# Learning an Antibody Interface on a Bacterial Sterol-Binding Protein

The target is a sterol-binding protein from bacteria, shown here as a sequence that may be only one domain of it.

Target: MATNPSDFFAAKAEQLQGASGALDGINATYQFNLSGDDGGNWVIQLSDENKEVREGEEEDAQCVISMTAEDFMAMIGGSLNPQMAFMTGKLRVKGDMGLALKLQSVLA

The binder is an antibody Fv, a heavy-chain variable domain paired with a light-chain one.

Starting design: VH: EVKLEESGGGLVQPGGSMKLSCVASGFTFSNYAMNWVRQSPEKGLEWVAEIGTKSNNYGTHYAESVKGRFTISRDDSKSSVYLQMNNLRPEDTGIYYCTRKQFTFFLYWGQGTLVTVSA VL: DIVLTQSPASLAVSLGQRATISCRASESLDGPLSTALNWFQQKPGQPPKLLIYSASTLNSGVPARFSGSGSGTDFSLNIHPMEEDDIAMYFCQQDFTLPLTFGGGTKLEIK

Here is the predicted structure of the unmutated complex.
Amino acid sequence: MATNPSDFFAAKAEQLQGASGALDGINATYQFNLSGDDGGNWVIQLSDENKEVREGEEEDAQCVISMTAEDFMAMIGGSLNPQMAFMTGKLRVKGDMGLALKLQSVLA
Amino acid sequence: EVKLEESGGGLVQPGGSMKLSCVASGFTFSNYAMNWVRQSPEKGLEWVAEIGTKSNNYGTHYAESVKGRFTISRDDSKSSVYLQMNNLRPEDTGIYYCTRKQFTFFLYWGQGTLVTVSA
Amino acid sequence: DIVLTQSPASLAVSLGQRATISCRASESLDGPLSTALNWFQQKPGQPPKLLIYSASTLNSGVPARFSGSGSGTDFSLNIHPMEEDDIAMYFCQQDFTLPLTFGGGTKLEIK
Repeated sequence: MATNPSDFFAAKAEQLQGASGALDGINATYQFNLSGDDGGNWVIQLSDENKEVREGEEEDAQCVISMTAEDFMAMIGGSLNPQMAFMTGKLRVKGDMGLALKLQSVLA
Repeated sequence: EVKLEESGGGLVQPGGSMKLSCVASGFTFSNYAMNWVRQSPEKGLEWVAEIGTKSNNYGTHYAESVKGRFTISRDDSKSSVYLQMNNLRPEDTGIYYCTRKQFTFFLYWGQGTLVTVSA
Repeated sequence: DIVLTQSPASLAVSLGQRATISCRASESLDGPLSTALNWFQQKPGQPPKLLIYSASTLNSGVPARFSGSGSGTDFSLNIHPMEEDDIAMYFCQQDFTLPLTFGGGTKLEIK
């Protein structure tokens, strides 16, 4: 029984459309590059006026997160600690580390 | 809708044993770490135990106060998590909650089941 | 173990006014990817309900009158404007390291 990143990001898109005031104050674009089986590329674009999730790549993303799809799903489910994932190289960050500090808030 | 339903609480004598169960529905149970948290008037809220998923070989962790006496386990085919409690003490008295993590925080809680350890 | 000290233990606030609850941690809760401090509300006969995670992020469905702030060792939960529905116990909780620990709680009442 497996949940995949595509289902996660589809659900996140729906959540952000229905959530009033959630994540207000974050004005940023996050890029997720997930490798391996069930991998892909997703963008979360946040502003107070629009909160969007789409498949693809955004050259201007301020925070780029790279990890395997398997590790991403383990992190969401609580069996892979995000801080350990970062320290061991399973989660790589390119760009603004201040935005990376908001990652759990963005993905939750 | 996510639901967690605990059962198995009751009255037990010191030194006795009890097994709590929690049945989950509304999510892919096998993808989520599961936890027990208890609450008593004297100690407040205390984390008790955690069991992970296949991704970490079902790793377990325990509060020091219960280590060696309590065993957390899960059965993914039944969407259930269990807490086997042995050599119970009066200080183990409390309401025991089953919880599901999202990342590192306890997003969903069951209603709790009362365990009373009294001579 | 990380000790969380809440203050005050009890607080009475007039309807429409601001309630502020403090939580102090014995060690910094700042991690590379999160500030590991959460806030829970608990009403009698109910389990705890998550209000705020990662110090300042409002959980889905929680009214905007709740807010959280702080970093390092000093954190606050604010409720403004205070409503009758907010009468409850409030707990901070750290998820920085095991064992996971909770504050002792703050009872919030209407003045």

Residues are numbered sequentially along each chain. Every structure and every verdict on binding below is computed, not measured in a laboratory.

The site combines target helices, loops and a little strand. Its nonpolar side includes Met75, Ile76, Pro82, Phe86, Leu91, Ala100 and Leu107; its polar side includes Ser79, Gln83, Gln104 and Ser105. In the starting model, heavy-chain Phe103 packs against Met75, Ile76, Gln104, Leu107 and Ala108, and its backbone hydrogen-bonds with the backbone of Ile76. Light-chain Leu33 sits among Pro82, Phe86, Leu91 and Ala100. Heavy-chain Thr53 and Ser55 hydrogen-bond to Ser79, while light-chain Thr57 does so to Ser105.

Each candidate below is compared with the reference, the best design so far.

1. Could heavy-chain Thr104Arg weaken the interaction with the target? Yes, the prediction is much weaker binding, so the reference stays. Thr104, in CDR-H3, only grazes target Asn81, Pro82 and Gln104. With Arg104 the model finds no reliable placement. A long, positively charged side chain probably suits these close, uncharged neighbors poorly.

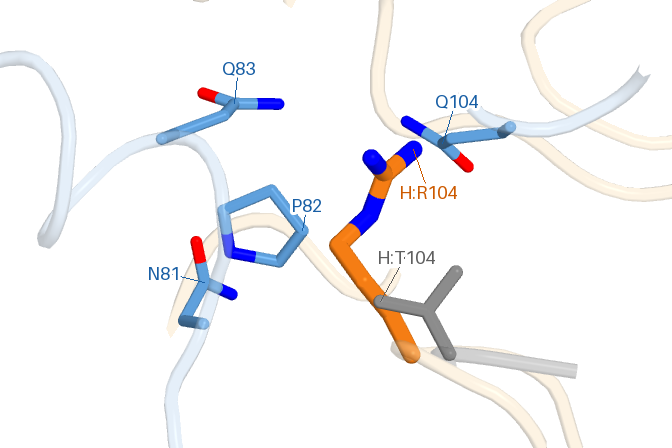
Close-up of heavy-chain Thr104Arg, old side chain gray and new one orange, with target Asn81, Pro82, Gln83 and Gln104 in blue. The close-ups each come from a single predicted structure, whose polar contacts are dashed; only those that persist from model to model count as bonds in the text.

2. Is binding gained or reduced with heavy-chain Phe103Asn? Reduced, by prediction, and the reference is kept. In CDR-H3, Phe103 packs across Met75, Ile76, Gln104, Leu107 and Ala108. Asn103 keeps the backbone-to-backbone hydrogen bond with Ile76 but loses all that packing. A small polar side chain likely cannot replace a large nonpolar one here.

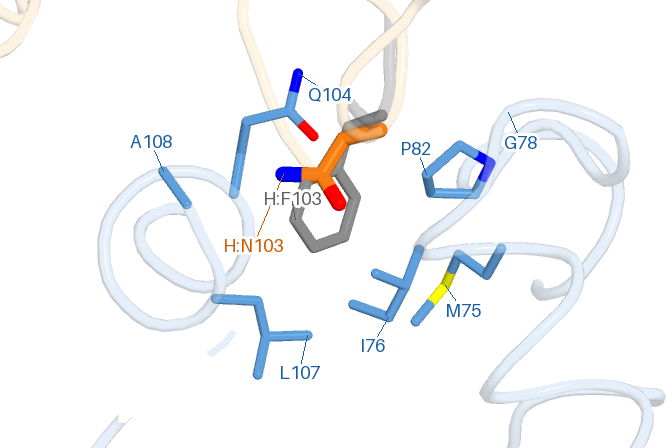
Heavy-chain Phe103Asn beside target Met75, Ile76, Gly78, Pro82, Gln104, Leu107 and Ala108.

3. Suppose heavy-chain Ala33Val + Phe103Ile + light-chain Ser54Asp were present. Would this binder become a poorer binder of the target? Yes, a much poorer one is predicted, and the reference stands. Ala33, in CDR-H1, shares a backbone hydrogen bond with Gly77 and packs on Gly78; Phe103 fills the nonpolar patch; Ser54, in CDR-L2, lies loosely near Gln104. None of the replacements has a dependable modelled position, and the trio cannot show which one is responsible.

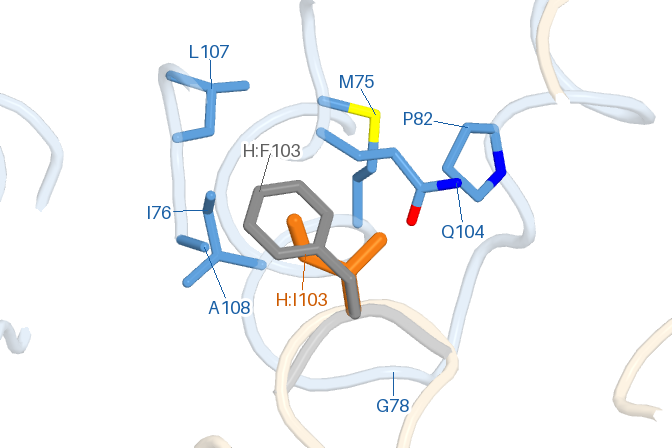
Heavy-chain Phe103Ile, one of three mutations in this candidate, with target Met75, Ile76, Gly78, Pro82, Gln104, Leu107 and Ala108.

4. Is it true that light-chain Leu33Asp would leave binding to the target unaffected? No, binding would drop sharply, the model expects, so the reference is unchanged. Leu33, in CDR-L1, nestles against Pro82, Phe86, Leu91 and Ala100. Asp33 gets no trustworthy placement. A negative charge is probably costly in such nonpolar surroundings.

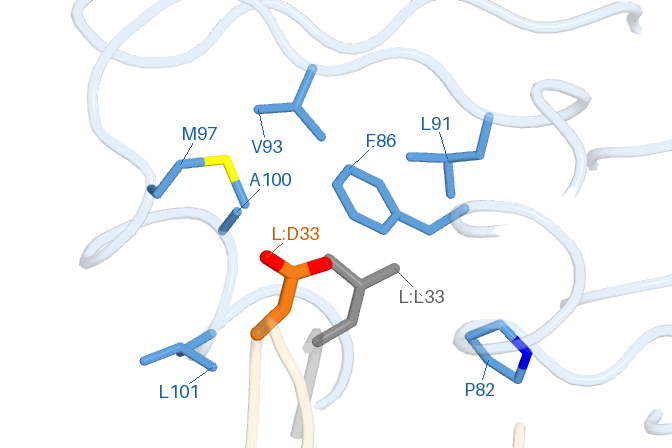
Light-chain Leu33Asp, laid onto the earlier design's pose, with target Pro82, Phe86, Leu91, Val93, Met97, Ala100 and Leu101.

5. Rate heavy-chain Lys101Gln + light-chain Ser54Asp as positive, negative, or null for affinity. Negative, most likely, on the computed ranking; neither mutation is kept. In CDR-H3, Lys101 hardly meets Gly77, whereas Gln101 packs on Gly78 and its side chain hydrogen-bonds to that residue's backbone. Asp54, in CDR-L2, gains a hydrogen bond to Gln104, but light-chain Thr57 loses its own to Ser105. The contacts do not clearly explain the decline, nor does the pair assign blame.

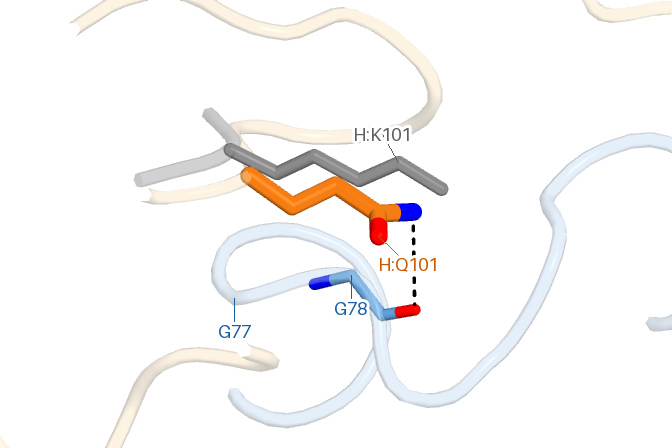
Heavy-chain Lys101Gln near target Gly77 and Gly78.

6. Could light-chain Leu33Ile + Tyr53Arg weaken the interaction with the target? Unlikely; it should stay about the same, by prediction, and the reference is retained without these mutations. In CDR-L1, Ile33 still packs on Pro82 and Leu91, swaps Phe86 and Ala100 for Met75, Leu103 and Gln104, and adds a backbone-to-backbone hydrogen bond with Gln104. Framework Tyr53 packs on Ser105 and Ala108; Arg53 merely skims them. Ile33 perhaps fits because it is also nonpolar, though the pair hides any opposing effects.

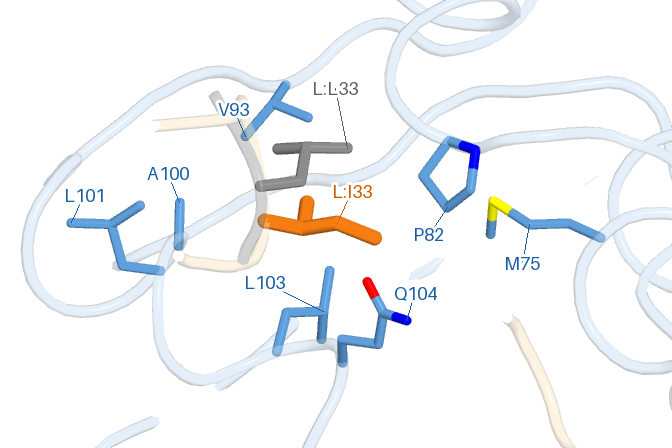
Light-chain Leu33Ile with target Met75, Pro82, Val93, Ala100, Leu101, Leu103 and Gln104.

7. Is binding gained or reduced with heavy-chain Ser30Gly + Gly52Tyr + light-chain Pro32Ala? Gained, by prediction, and all three mutations enter the new reference. Position 30, in CDR-H1, has no steady target contact before or after. In CDR-H2, Gly52 had none either, but Tyr52 packs on Ser79. In CDR-L1, Ala32 keeps contact with Phe86 and trades packing on Gln83 for a hydrogen bond from its backbone. Heavy-chain Ser55 loses its bond to Ser79. Tyr52's added surface may help, but the three effects are not separated.

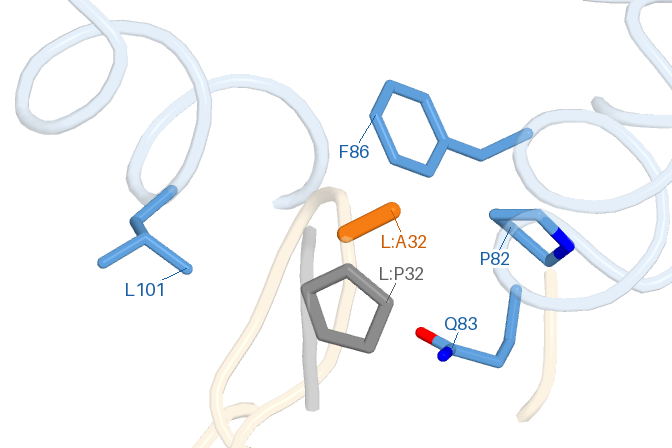
Light-chain Pro32Ala with target Pro82, Gln83, Phe86 and Leu101.

8. Suppose heavy-chain Tyr52Leu were present. Would this binder become a poorer binder of the target? Yes, a poorer one is predicted, so Tyr52 stays in the reference. Both side chains, in CDR-H2, pack on Ser79. Elsewhere, heavy-chain Phe105 loses its packing on Ala108. One plausible reason is that Leu has no polar group to offer beside polar Ser79.

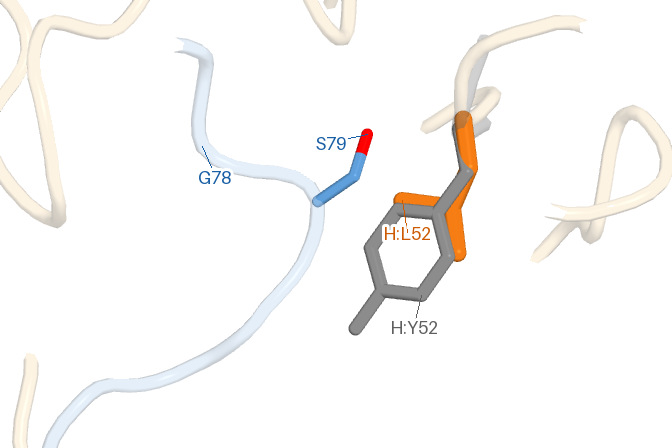
Heavy-chain Tyr52Leu beside target Gly78 and Ser79.

9. Is it true that light-chain Leu33Lys would leave binding to the target unaffected? No, binding would drop sharply, on the model's estimate, and Leu33 remains. In the current reference this CDR-L1 residue packs on Met75, Pro82, Leu91 and Leu103 and shares a backbone hydrogen bond with Gln104. Lys33 has no dependable placement. A positive charge, like the negative one tried earlier, probably fits badly among nonpolar side chains.

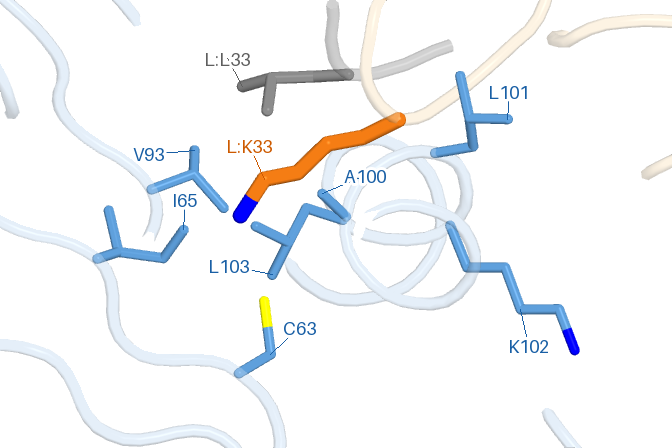
Light-chain Leu33Lys, laid onto the earlier design's pose, with target Cys63, Ile65, Val93, Ala100, Leu101, Lys102 and Leu103.

10. Rate light-chain Gly31Phe + Leu33Val as positive, negative, or null for affinity. Strongly negative, most likely, as computed; the reference is unchanged. Both lie in CDR-L1. Gly31 hardly meets Gln83 and Leu101, while Phe31 packs on Gln83, Phe86 and Met87. Val33 keeps Pro82, Leu91 and Leu103 but loses Met75 and the backbone bond with Gln104. The smaller Val may fill the pocket less well, yet Phe31 could equally be at fault.

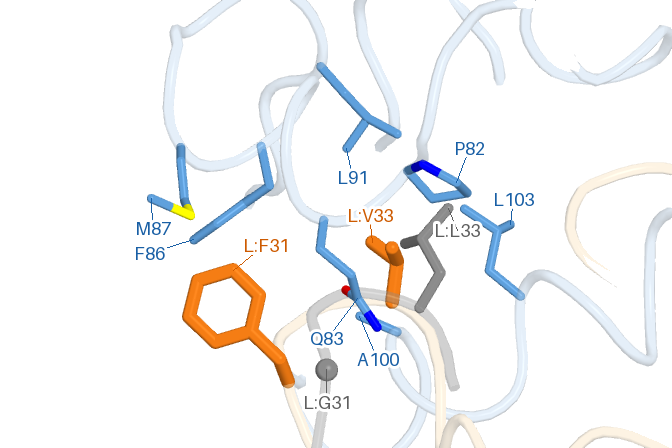
Light-chain Gly31Phe + Leu33Val with target Pro82, Gln83, Phe86, Met87, Leu91, Ala100 and Leu103.

11. Could light-chain Tyr53Val + Phe96Lys weaken the interaction with the target? Yes, the predicted loss is large, and neither mutation is adopted. Framework Tyr53 packs on Ala108, and Phe96, in CDR-L3, packs on Gln83. Neither replacement is placed reliably. The lost contacts fit the result, but the two changes cannot be told apart.

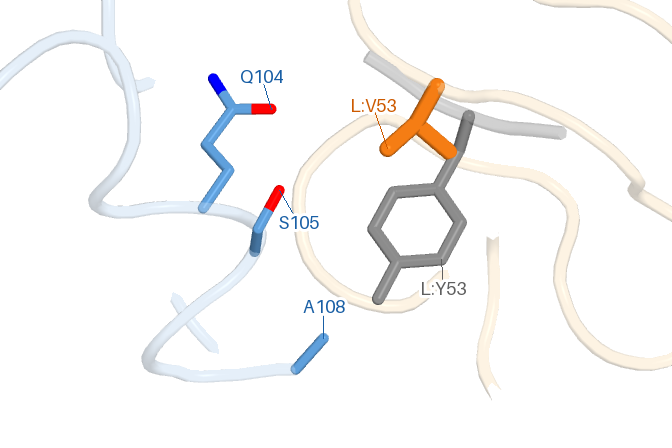
Light-chain Tyr53Val with target Gln104, Ser105 and Ala108.

12. Is binding gained or reduced with heavy-chain Thr53Ser + Phe103Leu? Gained, the prediction says, and both mutations join the reference. In CDR-H2, Ser53 keeps the backbone's hydrogen bond to Ser79 and adds another. In CDR-H3, Leu103 retains every contact listed for Phe103, including the backbone bond with Ile76. Leu probably serves because it too is large and nonpolar; how the gain divides between the two is unknown.

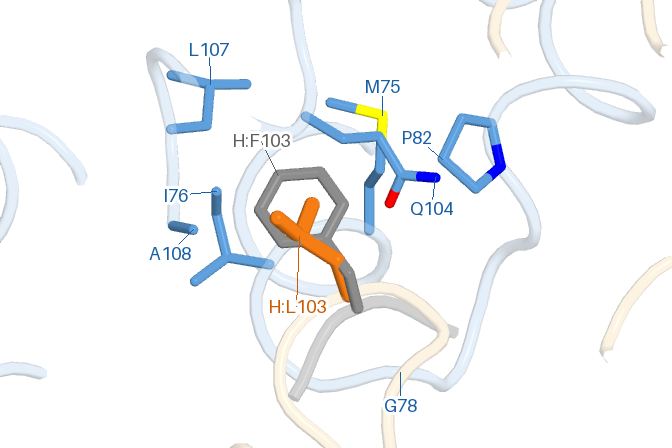
Heavy-chain Phe103Leu with target Met75, Ile76, Gly78, Pro82, Gln104, Leu107 and Ala108.

13. Suppose heavy-chain Leu103Thr + Phe105Trp were present. Would this binder become a poorer binder of the target? Yes, a far poorer one is expected, so the reference holds. Both sit in CDR-H3. Thr103 keeps the backbone bond and packing with Ile76 and gains a hydrogen bond to Gln104, but loses Met75, Leu107 and Ala108. Trp105 packs on Gln104 and now Ala108. Thr's smaller nonpolar surface may matter, though Trp105 is not cleared.

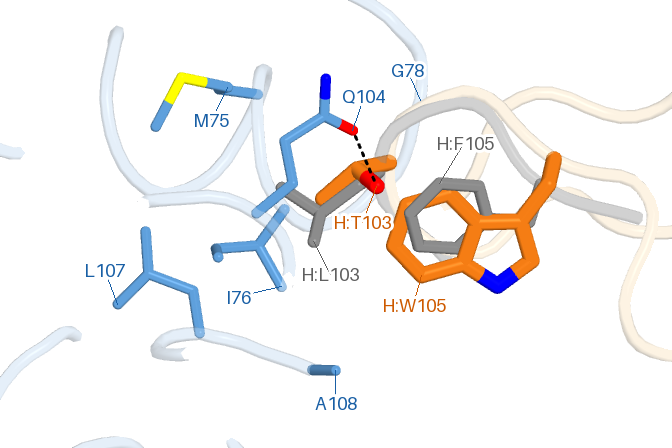
Heavy-chain Leu103Thr + Phe105Trp with target Met75, Ile76, Gly78, Gln104, Leu107 and Ala108.

14. Is it true that heavy-chain Tyr52Gln would leave binding to the target unaffected? Yes, essentially unaffected, by prediction, and the reference keeps Tyr52. In CDR-H2, Gln52 still packs on Ser79, and its side chain hydrogen-bonds to that residue's backbone. That polar contact may make up for the lost aromatic ring.

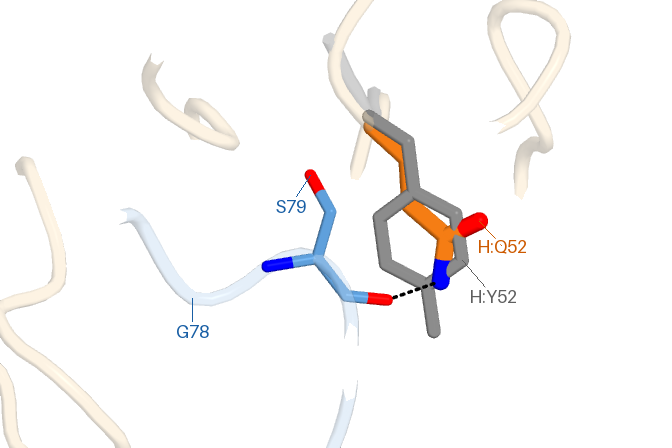
Heavy-chain Tyr52Gln beside target Gly78 and Ser79.

15. Rate light-chain Ala32Val as positive, negative, or null for affinity. Positive, most likely, on the computed ranking, and Val32 enters the reference. In CDR-L1, Ala32 packs only on Phe86. Val32 reaches Pro82 and Gln83 as well, and its backbone hydrogen-bonds to Gln83. Being the only change, it earns the predicted gain, probably through its larger nonpolar surface.

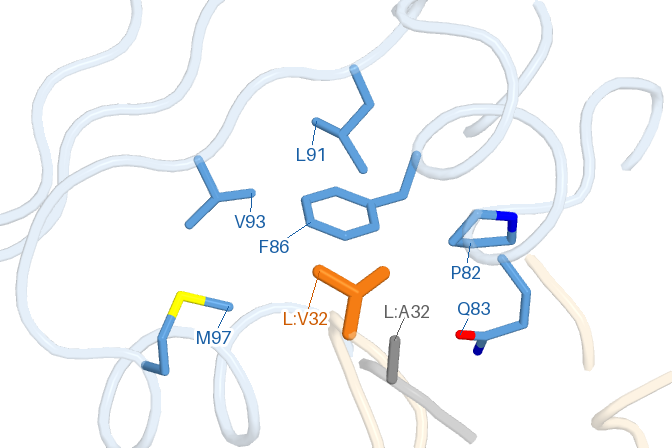
Light-chain Ala32Val with target Pro82, Gln83, Phe86, Leu91, Val93 and Met97.

16. Could light-chain Phe96Gly weaken the interaction with the target? Unlikely; it should stay about the same, by prediction, and Phe96 remains in the reference. In CDR-L3, Phe96 packs on Gln83, while Gly96 only brushes Asn81. Elsewhere, light-chain Ser34 gains a hydrogen bond to Gln104 as Leu33 loses packing on Met75 and Leu103. The aromatic ring seems to contribute little here.

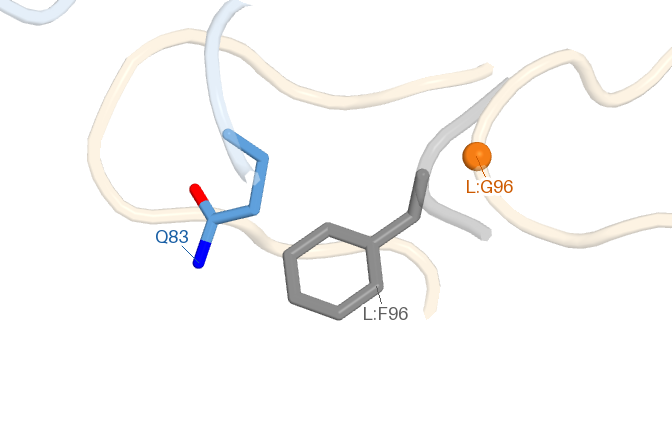
Light-chain Phe96Gly near target Gln83.

17. Is binding gained or reduced with heavy-chain Tyr32Leu + light-chain Val32Thr? Reduced, and by a wide margin in the prediction; the reference is unchanged. In CDR-H1, Leu32 packs on Met1 and Gly77 just as Tyr32 does. In CDR-L1, Thr32 keeps its backbone bond to Gln83 and its packing on Phe86 but loses packing on Pro82 and Gln83. Thr's greater polarity may be a drawback, but the pair leaves the cause open.

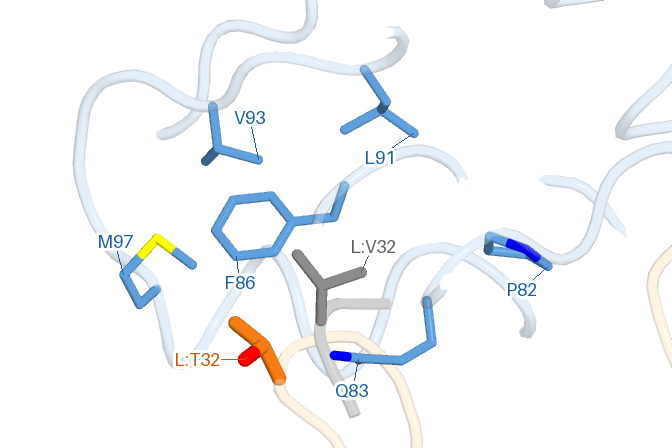
Light-chain Val32Thr with target Pro82, Gln83, Phe86, Leu91, Val93 and Met97.

18. Suppose light-chain Ser54Asp were present. Would this binder become a poorer binder of the target? Yes, a much poorer one is predicted, and Ser54 stays. In CDR-L2, Ser54 sits loosely by Gln104 and Ser105, whereas Asp54 hydrogen-bonds to Gln104. Meanwhile Leu33 loses Met75 and Leu103, and heavy-chain Phe105 loses Ala108. The new bond apparently does not repay the cost of adding a negative charge, though the contacts do not settle why.

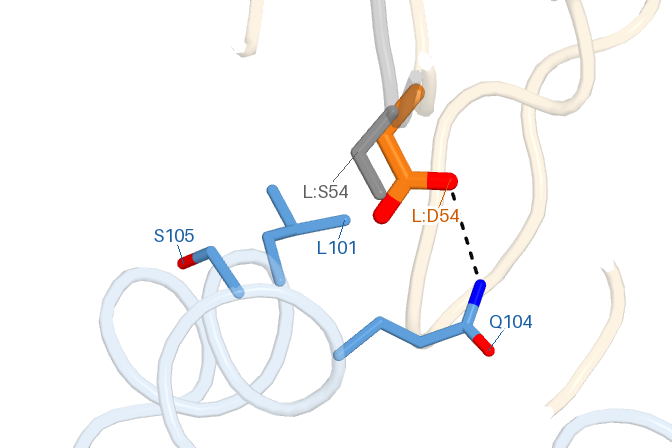
Light-chain Ser54Asp with target Leu101, Gln104 and Ser105.

The overall best is therefore the reference that took up light-chain Val32. It carries heavy-chain Ser30Gly, Gly52Tyr, Thr53Ser and Phe103Leu, plus light-chain Pro32Val, reached by way of Ala. It is predicted to bind far better than the starting design.

Final design: VH: EVKLEESGGGLVQPGGSMKLSCVASGFTFGNYAMNWVRQSPEKGLEWVAEIYSKSNNYGTHYAESVKGRFTISRDDSKSSVYLQMNNLRPEDTGIYYCTRKQLTFFLYWGQGTLVTVSA VL: DIVLTQSPASLAVSLGQRATISCRASESLDGVLSTALNWFQQKPGQPPKLLIYSASTLNSGVPARFSGSGSGTDFSLNIHPMEEDDIAMYFCQQDFTLPLTFGGGTKLEIK

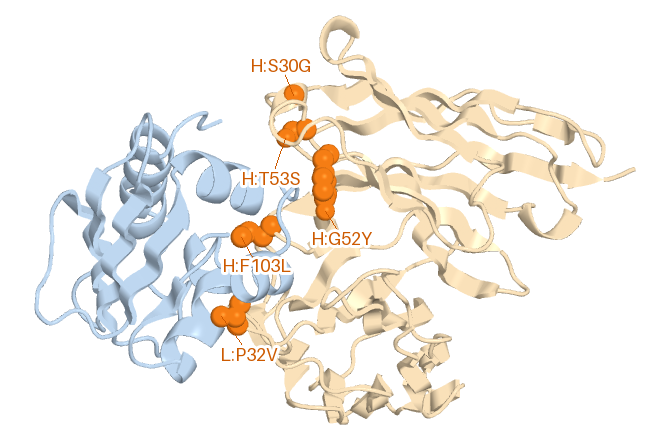
The whole final complex, target pale blue and binder pale orange, with side chains that differ from the start as orange spheres.

What does this target want from a binder? The predictions favor a nonpolar core flanked by modest polar contacts. At heavy-chain position 103, they favor a large nonpolar side chain, Phe or Leu, over Asn; Thr and Ile appear only in losing combinations, so their own effects are unsettled. At light-chain position 33, Leu is the safe choice and either charge is strongly disfavored. Ile looks tolerable in its one pairing, while Val remains unresolved. At light-chain position 32, Val is favored over Ala.

Around target Ser79, heavy-chain Ser53 offers hydrogen bonds, and Tyr or Gln at position 52 is favored over Leu. Avoid Arg at heavy-chain 104 and Asp at light-chain 54, even though Asp gains a hydrogen bond. Light-chain position 96 appears forgiving of Gly, but Lys there was tried only alongside another change. The broader lesson is to fill the nonpolar patch, keep charge out of it, and not assume that one more hydrogen bond means better predicted binding.